Biochemist: The target is a DUF1876 domain-containing protein: MQEKRWHVEVHIDEDDDGRTRATARLQTADDTRVSGTGVARLHPGDSDVPEIGDEIAASRALSDLAHNLLECAAGDIEALTRKPVRLDH

The starting nanobody is: QVQLQESGGGLVQAGGSLRLSCAASGSTFNIIAMGWYRQAPGKEREFVAAISLYGVTKYADSVKGRFTISRDNAKNTVYLQMNSLKPEDTAVYYCAVLRVGGGRRIYWGQGTQVTVSS

This is the structural model for those sequences.
């Protein structure tokens, strides 16, 4: 029986605009590096329940991580197999 | 931002070999594919080879059997082993990286010259 264990680290902080921002990171022993981000925006005056911002941002970061992990697993390299378009650095 | 540094280009006689390297740095999470393009004078940049994070490869028909792409995920580096080189392979070779997260983006290196003399 083969087991693998992965650890996801979620970092949560508040940015300059008072938004809750979360980053979820996965780095495996095979040097796979995948991350996701999530943001929760609080109205002015929504200070009564700050924990909801943490949960919402973390949930969104984990969802984004899951999507990006599927992108990596699919191995879809089609964008690199066609004629190039103008690109960012 | 992802920064790409190519190396390994140069002058070689037809039938010879070269190995190109490209190291990625900066924001290296979510890189799902790396690859190589080339551009000869007066021609459009064309696809050469690509490799996914998990080793799925694709090659342009003109290089199949002669070129091998590989990557070292620990070093965020992609390689192109070029064997049985022909004068038609003369071009500037560009490293490319596909990153996901907030949309798909392709990052390009500055290019390295490969010149194959007859």
């Amino acid at each position: 029986m083969q087991e693998k264990r992965w650890h996801v680290e979620v970092h949560i902080d508040e940015d300059d605009d008072g938004r809750t921002r979360a980053t979820a990171r996965l780095q495996t022993a095979d040097d796979t590096r995948v991350s996701g981000t999530g943001v929760a925006r609080l109205h002015p005056g929504d200070s009564d329940v700050p924990e909801i911002g943490d949960e919402i941002a973390a949930s969104r970061a984990l969802s984004d991580l899951a999507h990006n992990l599927l992108e990596c697993a699919a191995g879809d390299i089609e964008a690199l197999t066609r004629k190039p378009v103008r690109l960012d650095h | 931002q992802v920064q790409l540094q190519e190396s390994g280009g140069g002058l070689v006689q037809a039938g010879g070999s070269l190995r190109l390297s490209c190291a990625a740095s900066g924001s290296t999470f979510n890189i799902i594919a790396m690859g190589w393009y080339r551009q000869a004078p007066g021609k459009e940049r064309e696809f050469v080879a690509a490799i996914s994070l998990y080793g799925v490869t694709k090659y342009a028909d003109s290089v199949k059997g002669r070129f091998t792409i590989s990557r070292d995920n620990a070093k965020n580096t992609v390689y192109l082993q070029m064997n049985s080189l022909k004068p038609e392979d003369t071009a500037v070779y560009y490293c490319a990286v596909l990153r996901v997260g907030g949309g798909r983006r392709i990052y390009w290196g500055q290019g390295t010259q490969v010149t194959v003399s007859s």

Structural biologist: All structures and binding changes here are computed predictions, not laboratory measurements.

Biochemist: Numbering each chain sequentially, what does L53N/I106V do?

Structural biologist: The binder's Leu53, in CDR2, touches target Cys72, while Ile106, in CDR3, meets target Ala79 and Leu80. The pair is predicted to destabilize the complex greatly, leaving no reliable pose. Lost hydrophobic contact may be responsible, but neither mutation can be singled out.

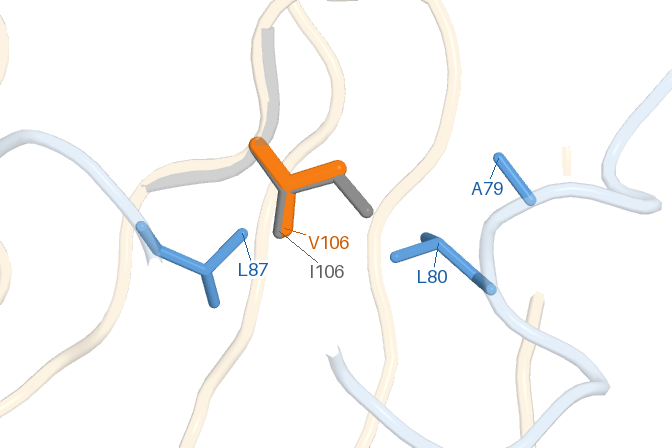
I106V overlaid on the earlier pose near target Ala79 and Leu80, with the old side chain gray, the new orange and the target blue. Only one of the repeated predictions is pictured each time, with dashes for its possible hydrogen bonds; the discussion ignores those that don't recur across predictions.

Biochemist: What about F29L/R105P?

Structural biologist: Phe29 in CDR1 lies across the target's strand residues Arg25, Arg33, Val34 and Ser35; Arg105 in CDR3 has no lasting contact. This mutant comes out far behind in the prediction, with its placement uncertain. Leucine may cover the strands poorly, or proline may distort CDR3.

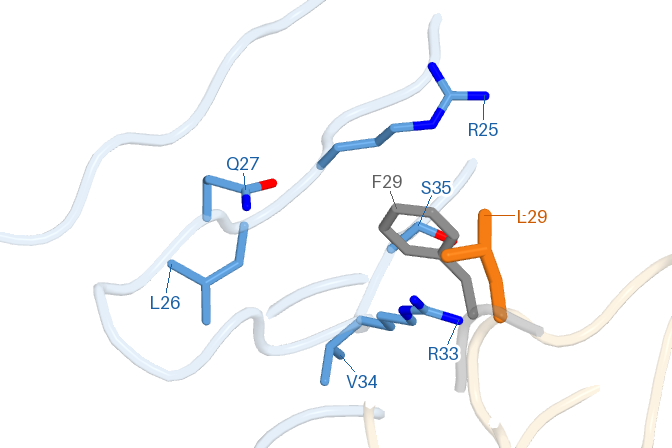
F29L beside target Arg25, Arg33, Val34 and Ser35.

Biochemist: And F29L/L53F?

Structural biologist: These replace the binder's contacts with those strands and with target Cys72, and are predicted to diminish binding. Phe53 reaches target Thr32, Val34 and Cys72, but Leu29 keeps only Arg25 and Arg33. Reduced strand coverage may outweigh any gain.

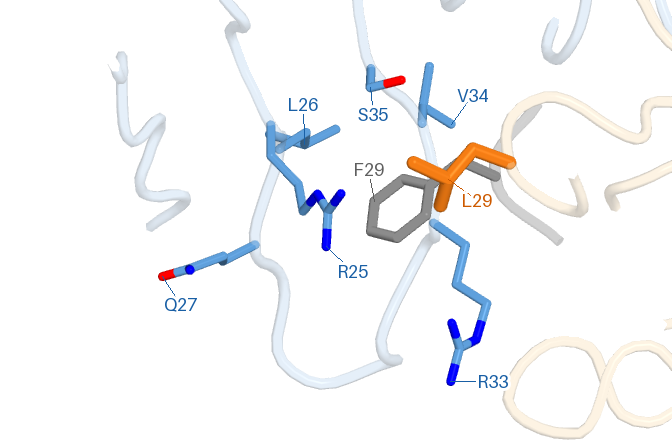
F29L with target Arg25 and Arg33.

Biochemist: How does I32L fare?

Structural biologist: Ile32 in CDR1 rests against Cys72 on a target helix. Leucine is predicted to diminish binding sharply, and no dependable pose emerges. The two residues are equal in size, so branching probably matters.

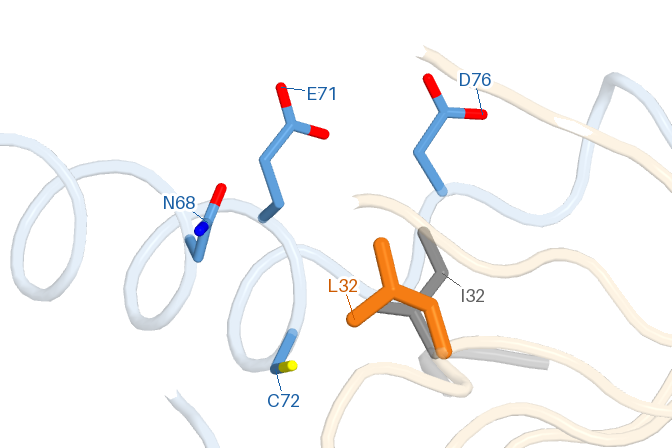
I32L overlaid on the earlier pose near target Glu71 and Cys72.

Biochemist: What happens with F29W/L53F?

Structural biologist: Again, binder Phe29 starts on the target strands and Leu53 on Cys72. The mutant comes out ahead in the prediction and becomes the best design so far. Trp29 keeps the strand contacts and adds target Gln27, while Phe53 moves to target Asp31 and Thr32. Since Phe53 also accompanies Leu29 in the earlier mutant, a broad ring seems preferable at 29, though Phe53's own contribution is unresolved.

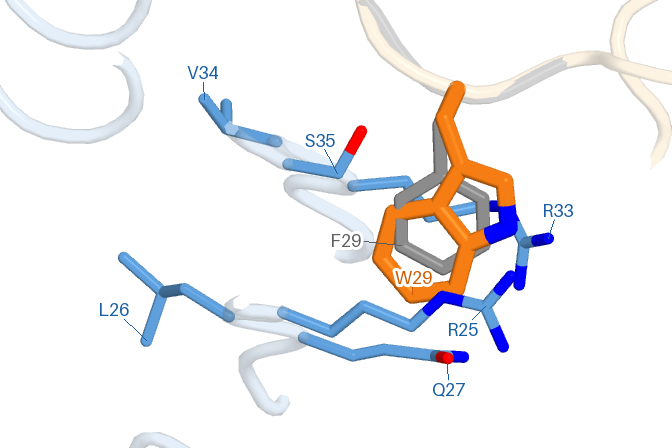
F29W against target Arg25, Gln27 and Arg33.

Biochemist: With both carried forward, what does I32S do?

Structural biologist: It replaces the binder's isoleucine against target Cys72, and is predicted to destabilize the complex severely. There is no trustworthy pose to inspect, but small, polar serine probably cannot supply the same packing.

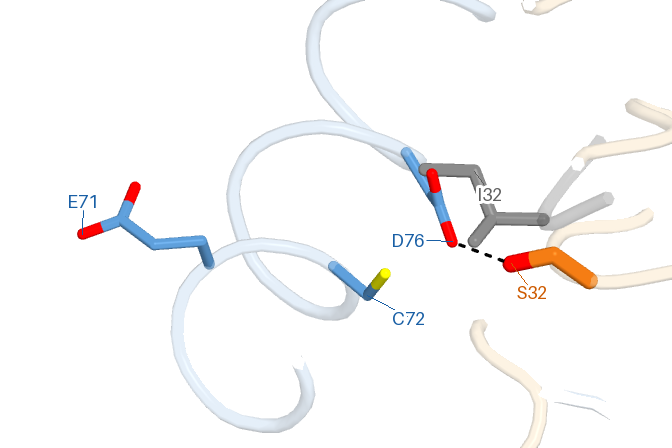
I32S near target Glu71, Cys72 and Asp76.

Biochemist: And L98Y?

Structural biologist: Leu98 in CDR3 contacts the target's helical Ala79 and Leu80. Predicted binding is about the same, so leucine stays. Tyrosine keeps both contacts, suggesting room for a ring, although binder Tyr54 loses its packing against target Cys72.

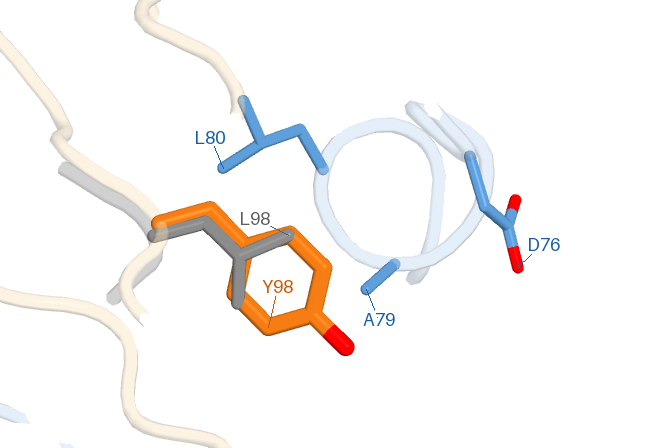
L98Y beside target Ala79 and Leu80.

Biochemist: What about M34I?

Structural biologist: Met34 in CDR1 only grazes target Leu80. The mutant comes out behind in the prediction. Isoleucine grazes it too, but binder Tyr37 loses contact with target Pro84, so the branched side chain may act indirectly by shifting the nanobody's core.

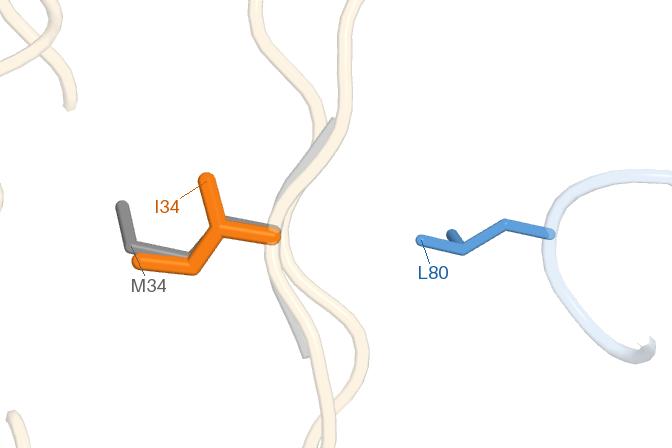
M34I near target Leu80.

Biochemist: How does T28D/I51Y compare?

Structural biologist: Thr28 in CDR1 brushes target Arg33, and Ile51 in CDR2 brushes target Ile77. The prediction is roughly level, and neither mutation is kept. Asp28 forms a salt bridge with Arg33, while Tyr51 finds no consistent partner. Losses elsewhere, including binder Tyr37's hydrogen bond to target Arg82, may offset the charge pairing.

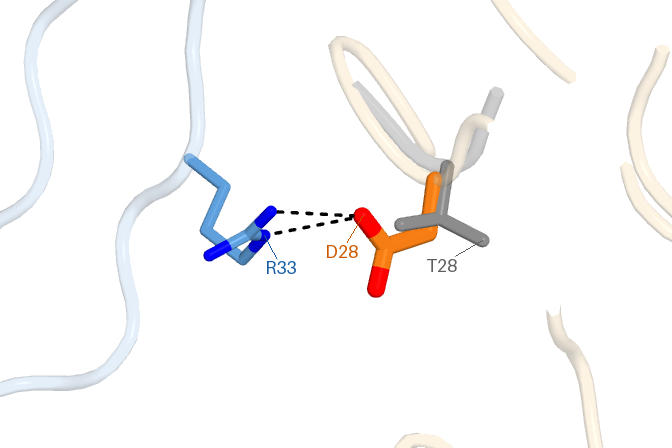
T28D beside target Arg33.

Biochemist: And N30G/I32V?

Structural biologist: Asn30 in CDR1 pairs backbone to backbone with target Arg33 and hydrogen-bonds to Ser35; binder Ile32 meets target Cys72. This mutant falls far behind in the prediction, without a credible pose. Glycine could loosen the bonded loop, and valine could leave a gap, but their effects cannot be separated.

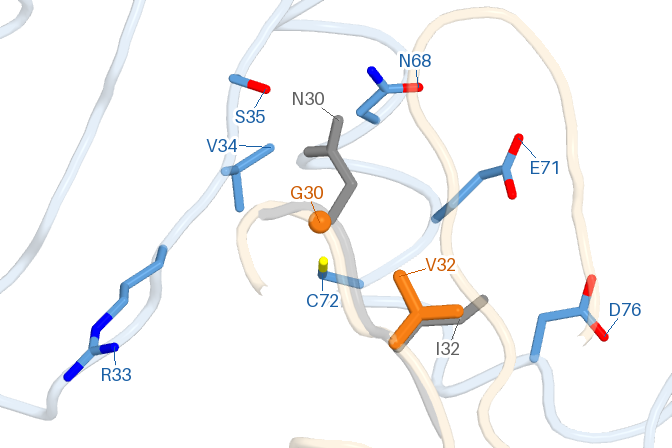
N30G/I32V near target Arg33, Ser35 and Cys72.

Biochemist: What does F53H do?

Structural biologist: Binder Phe53 leans on target Asp31 and Thr32. Predicted binding hardly changes, so phenylalanine remains. Histidine hydrogen-bonds to Thr32, perhaps an even trade for the packing.

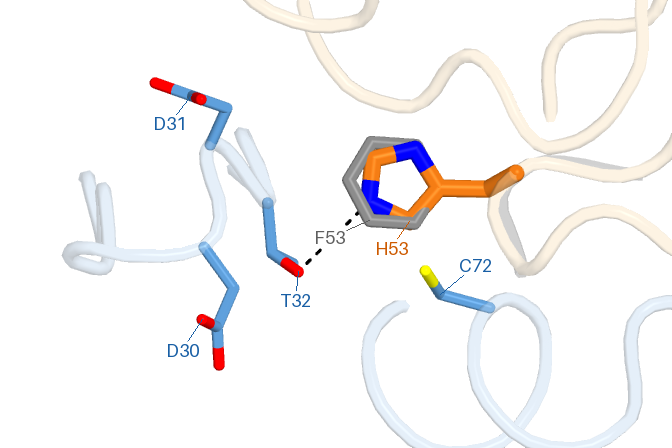
F53H beside target Asp31 and Thr32.

Biochemist: And F53N/T57I?

Structural biologist: Besides that same phenylalanine, this changes CDR2's Thr57, which skims target Ile77. The prediction is again about even, and neither is adopted. Asn53 scarcely reaches target Cys72, and Ile57 still only skims Ile77. Position 53 seems tolerant, at least alongside Trp29.

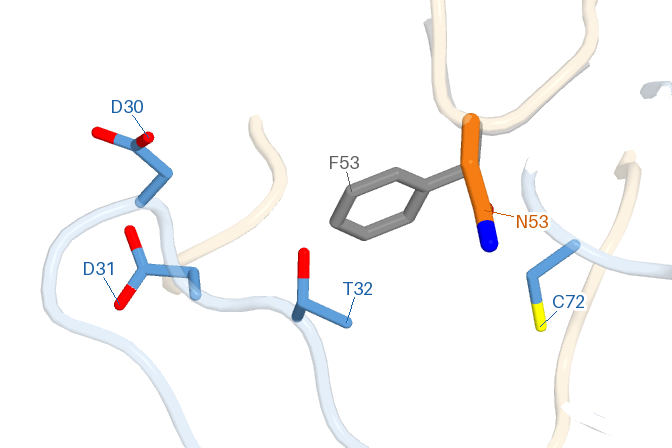
F53N near target Asp31, Thr32 and Cys72.

Biochemist: What happens with A50F?

Structural biologist: Ala50 in CDR2 sits against target Ile77 and Leu80. The mutation is predicted to destabilize the complex. Phenylalanine retains only Leu80, while binder Ala33 loses Ile77 and binder Tyr37 loses its Leu80 packing and Arg82 hydrogen bond. The ring probably crowds this close-fitting patch.

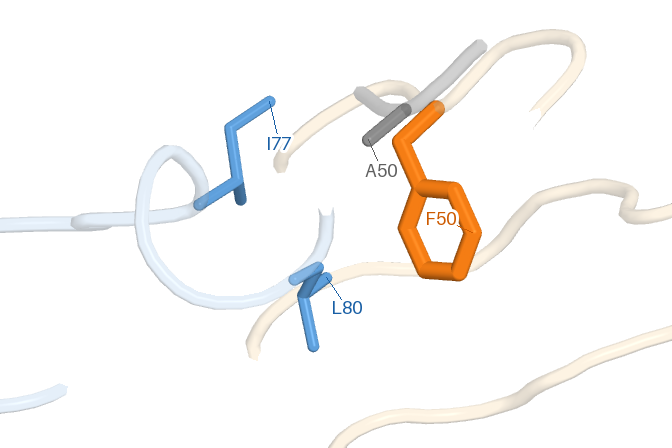
A50F with target Ile77 and Leu80.

Biochemist: How about Y54H?

Structural biologist: Tyr54 in CDR2 touches the target helix at Cys72 and Ala73. Histidine is predicted to boost binding and joins the best design so far. It hydrogen-bonds to the backbone of Cys72, so a smaller polar ring may suit this spot.

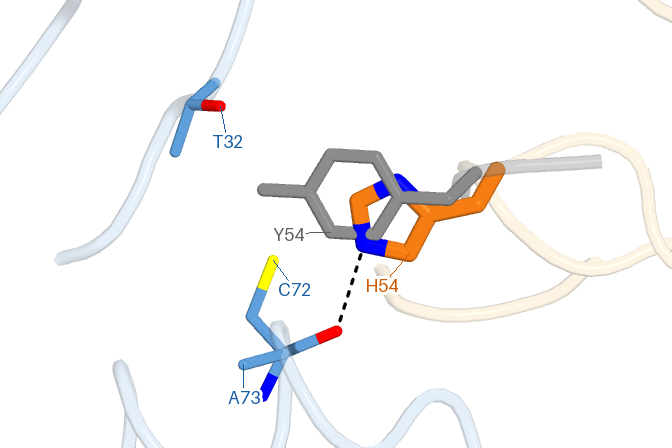
Y54H beside target Cys72 and Ala73.

Biochemist: From there, what does I32R/V100S do?

Structural biologist: Binder Ile32 contacts target Cys72, and Val100 in CDR3 contacts target Asn68 and Glu71. The pair is predicted to diminish binding greatly, with no convincing pose. Both put polar groups where hydrocarbon meets the helix, and either could be responsible.

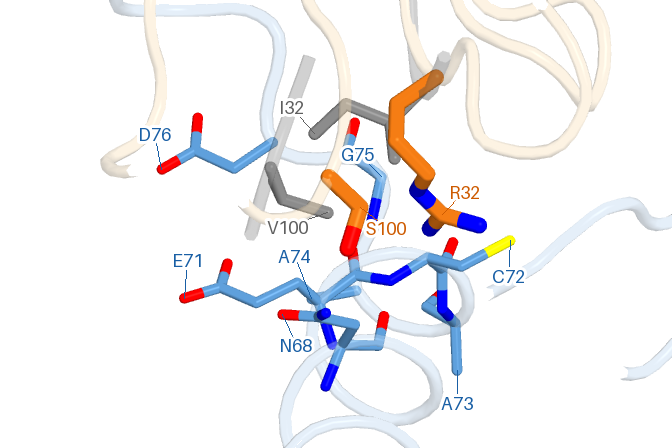
I32R/V100S overlaid on the earlier pose near target Asn68, Glu71 and Cys72.

Biochemist: And A33G?

Structural biologist: Ala33 in CDR1 rests on target Ile77. Glycine is predicted to stabilize the complex and is kept. It makes only glancing contact with Ile77 and Leu80, but binder Ser52 and Leu98 now meet Ile77, and Ile106 meets target Ala79. Removing the methyl may let these neighbours settle closer, although binder Arg104 loses its salt bridge to target Asp76.

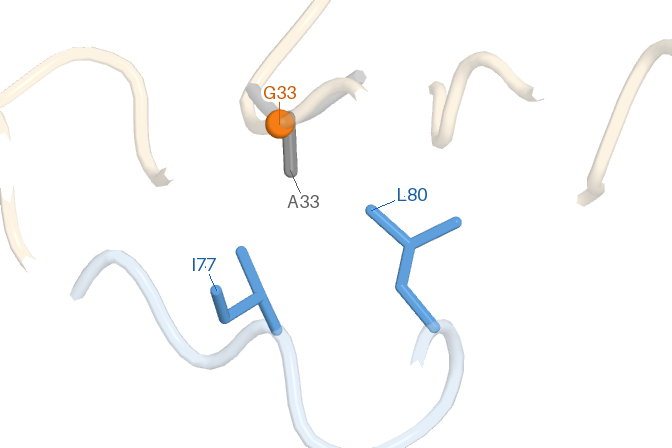
A33G near target Ile77 and Leu80.

Biochemist: Which design is best overall?

Structural biologist: F29W/A33G/L53F/Y54H comes out far ahead of the start in the prediction, with a confidently modelled interface. Its sequence is: QVQLQESGGGLVQAGGSLRLSCAASGSTWNIIGMGWYRQAPGKEREFVAAISFHGVTKYADSVKGRFTISRDNAKNTVYLQMNSLKPEDTAVYYCAVLRVGGGRRIYWGQGTQVTVSS

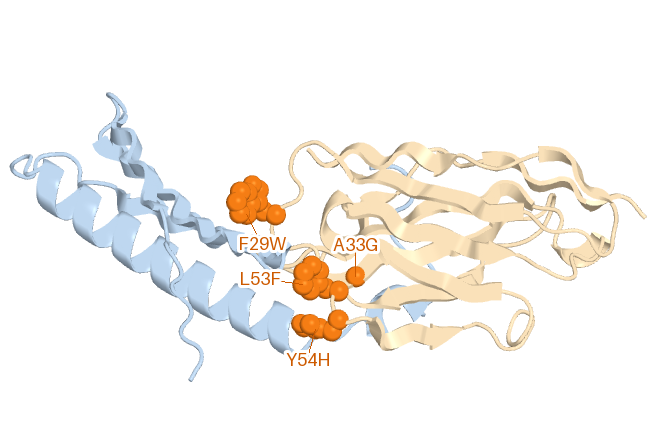
The final complex, with the target pale blue, the binder pale orange and the changed side chains as orange spheres.

Biochemist: What does this target want from a binder?

Structural biologist: On the target's strands, the predictions favor a broad aromatic at binder position 29, beside Asn30's hydrogen bonds to target Arg33 and Ser35. Near target Cys72 and Ala73, they favor isoleucine at 32 and histidine at 54.

Around target Ile77 and Leu80, they favor small binder residues at 33 and 50, surrounded by the larger Tyr37, Phe47, Leu98 and Ile106. Binder Glu44 and Arg104 add modelled salt bridges to target Lys83 and Glu71, respectively, though no mutant tests them.

Binder position 53 accepts polar or aromatic residues in the Trp29 background, and 98 accepts tyrosine. The predictions argue against replacing Ile32, putting a bulky ring at 50, introducing isoleucine at 34 and, less certainly, shrinking 29.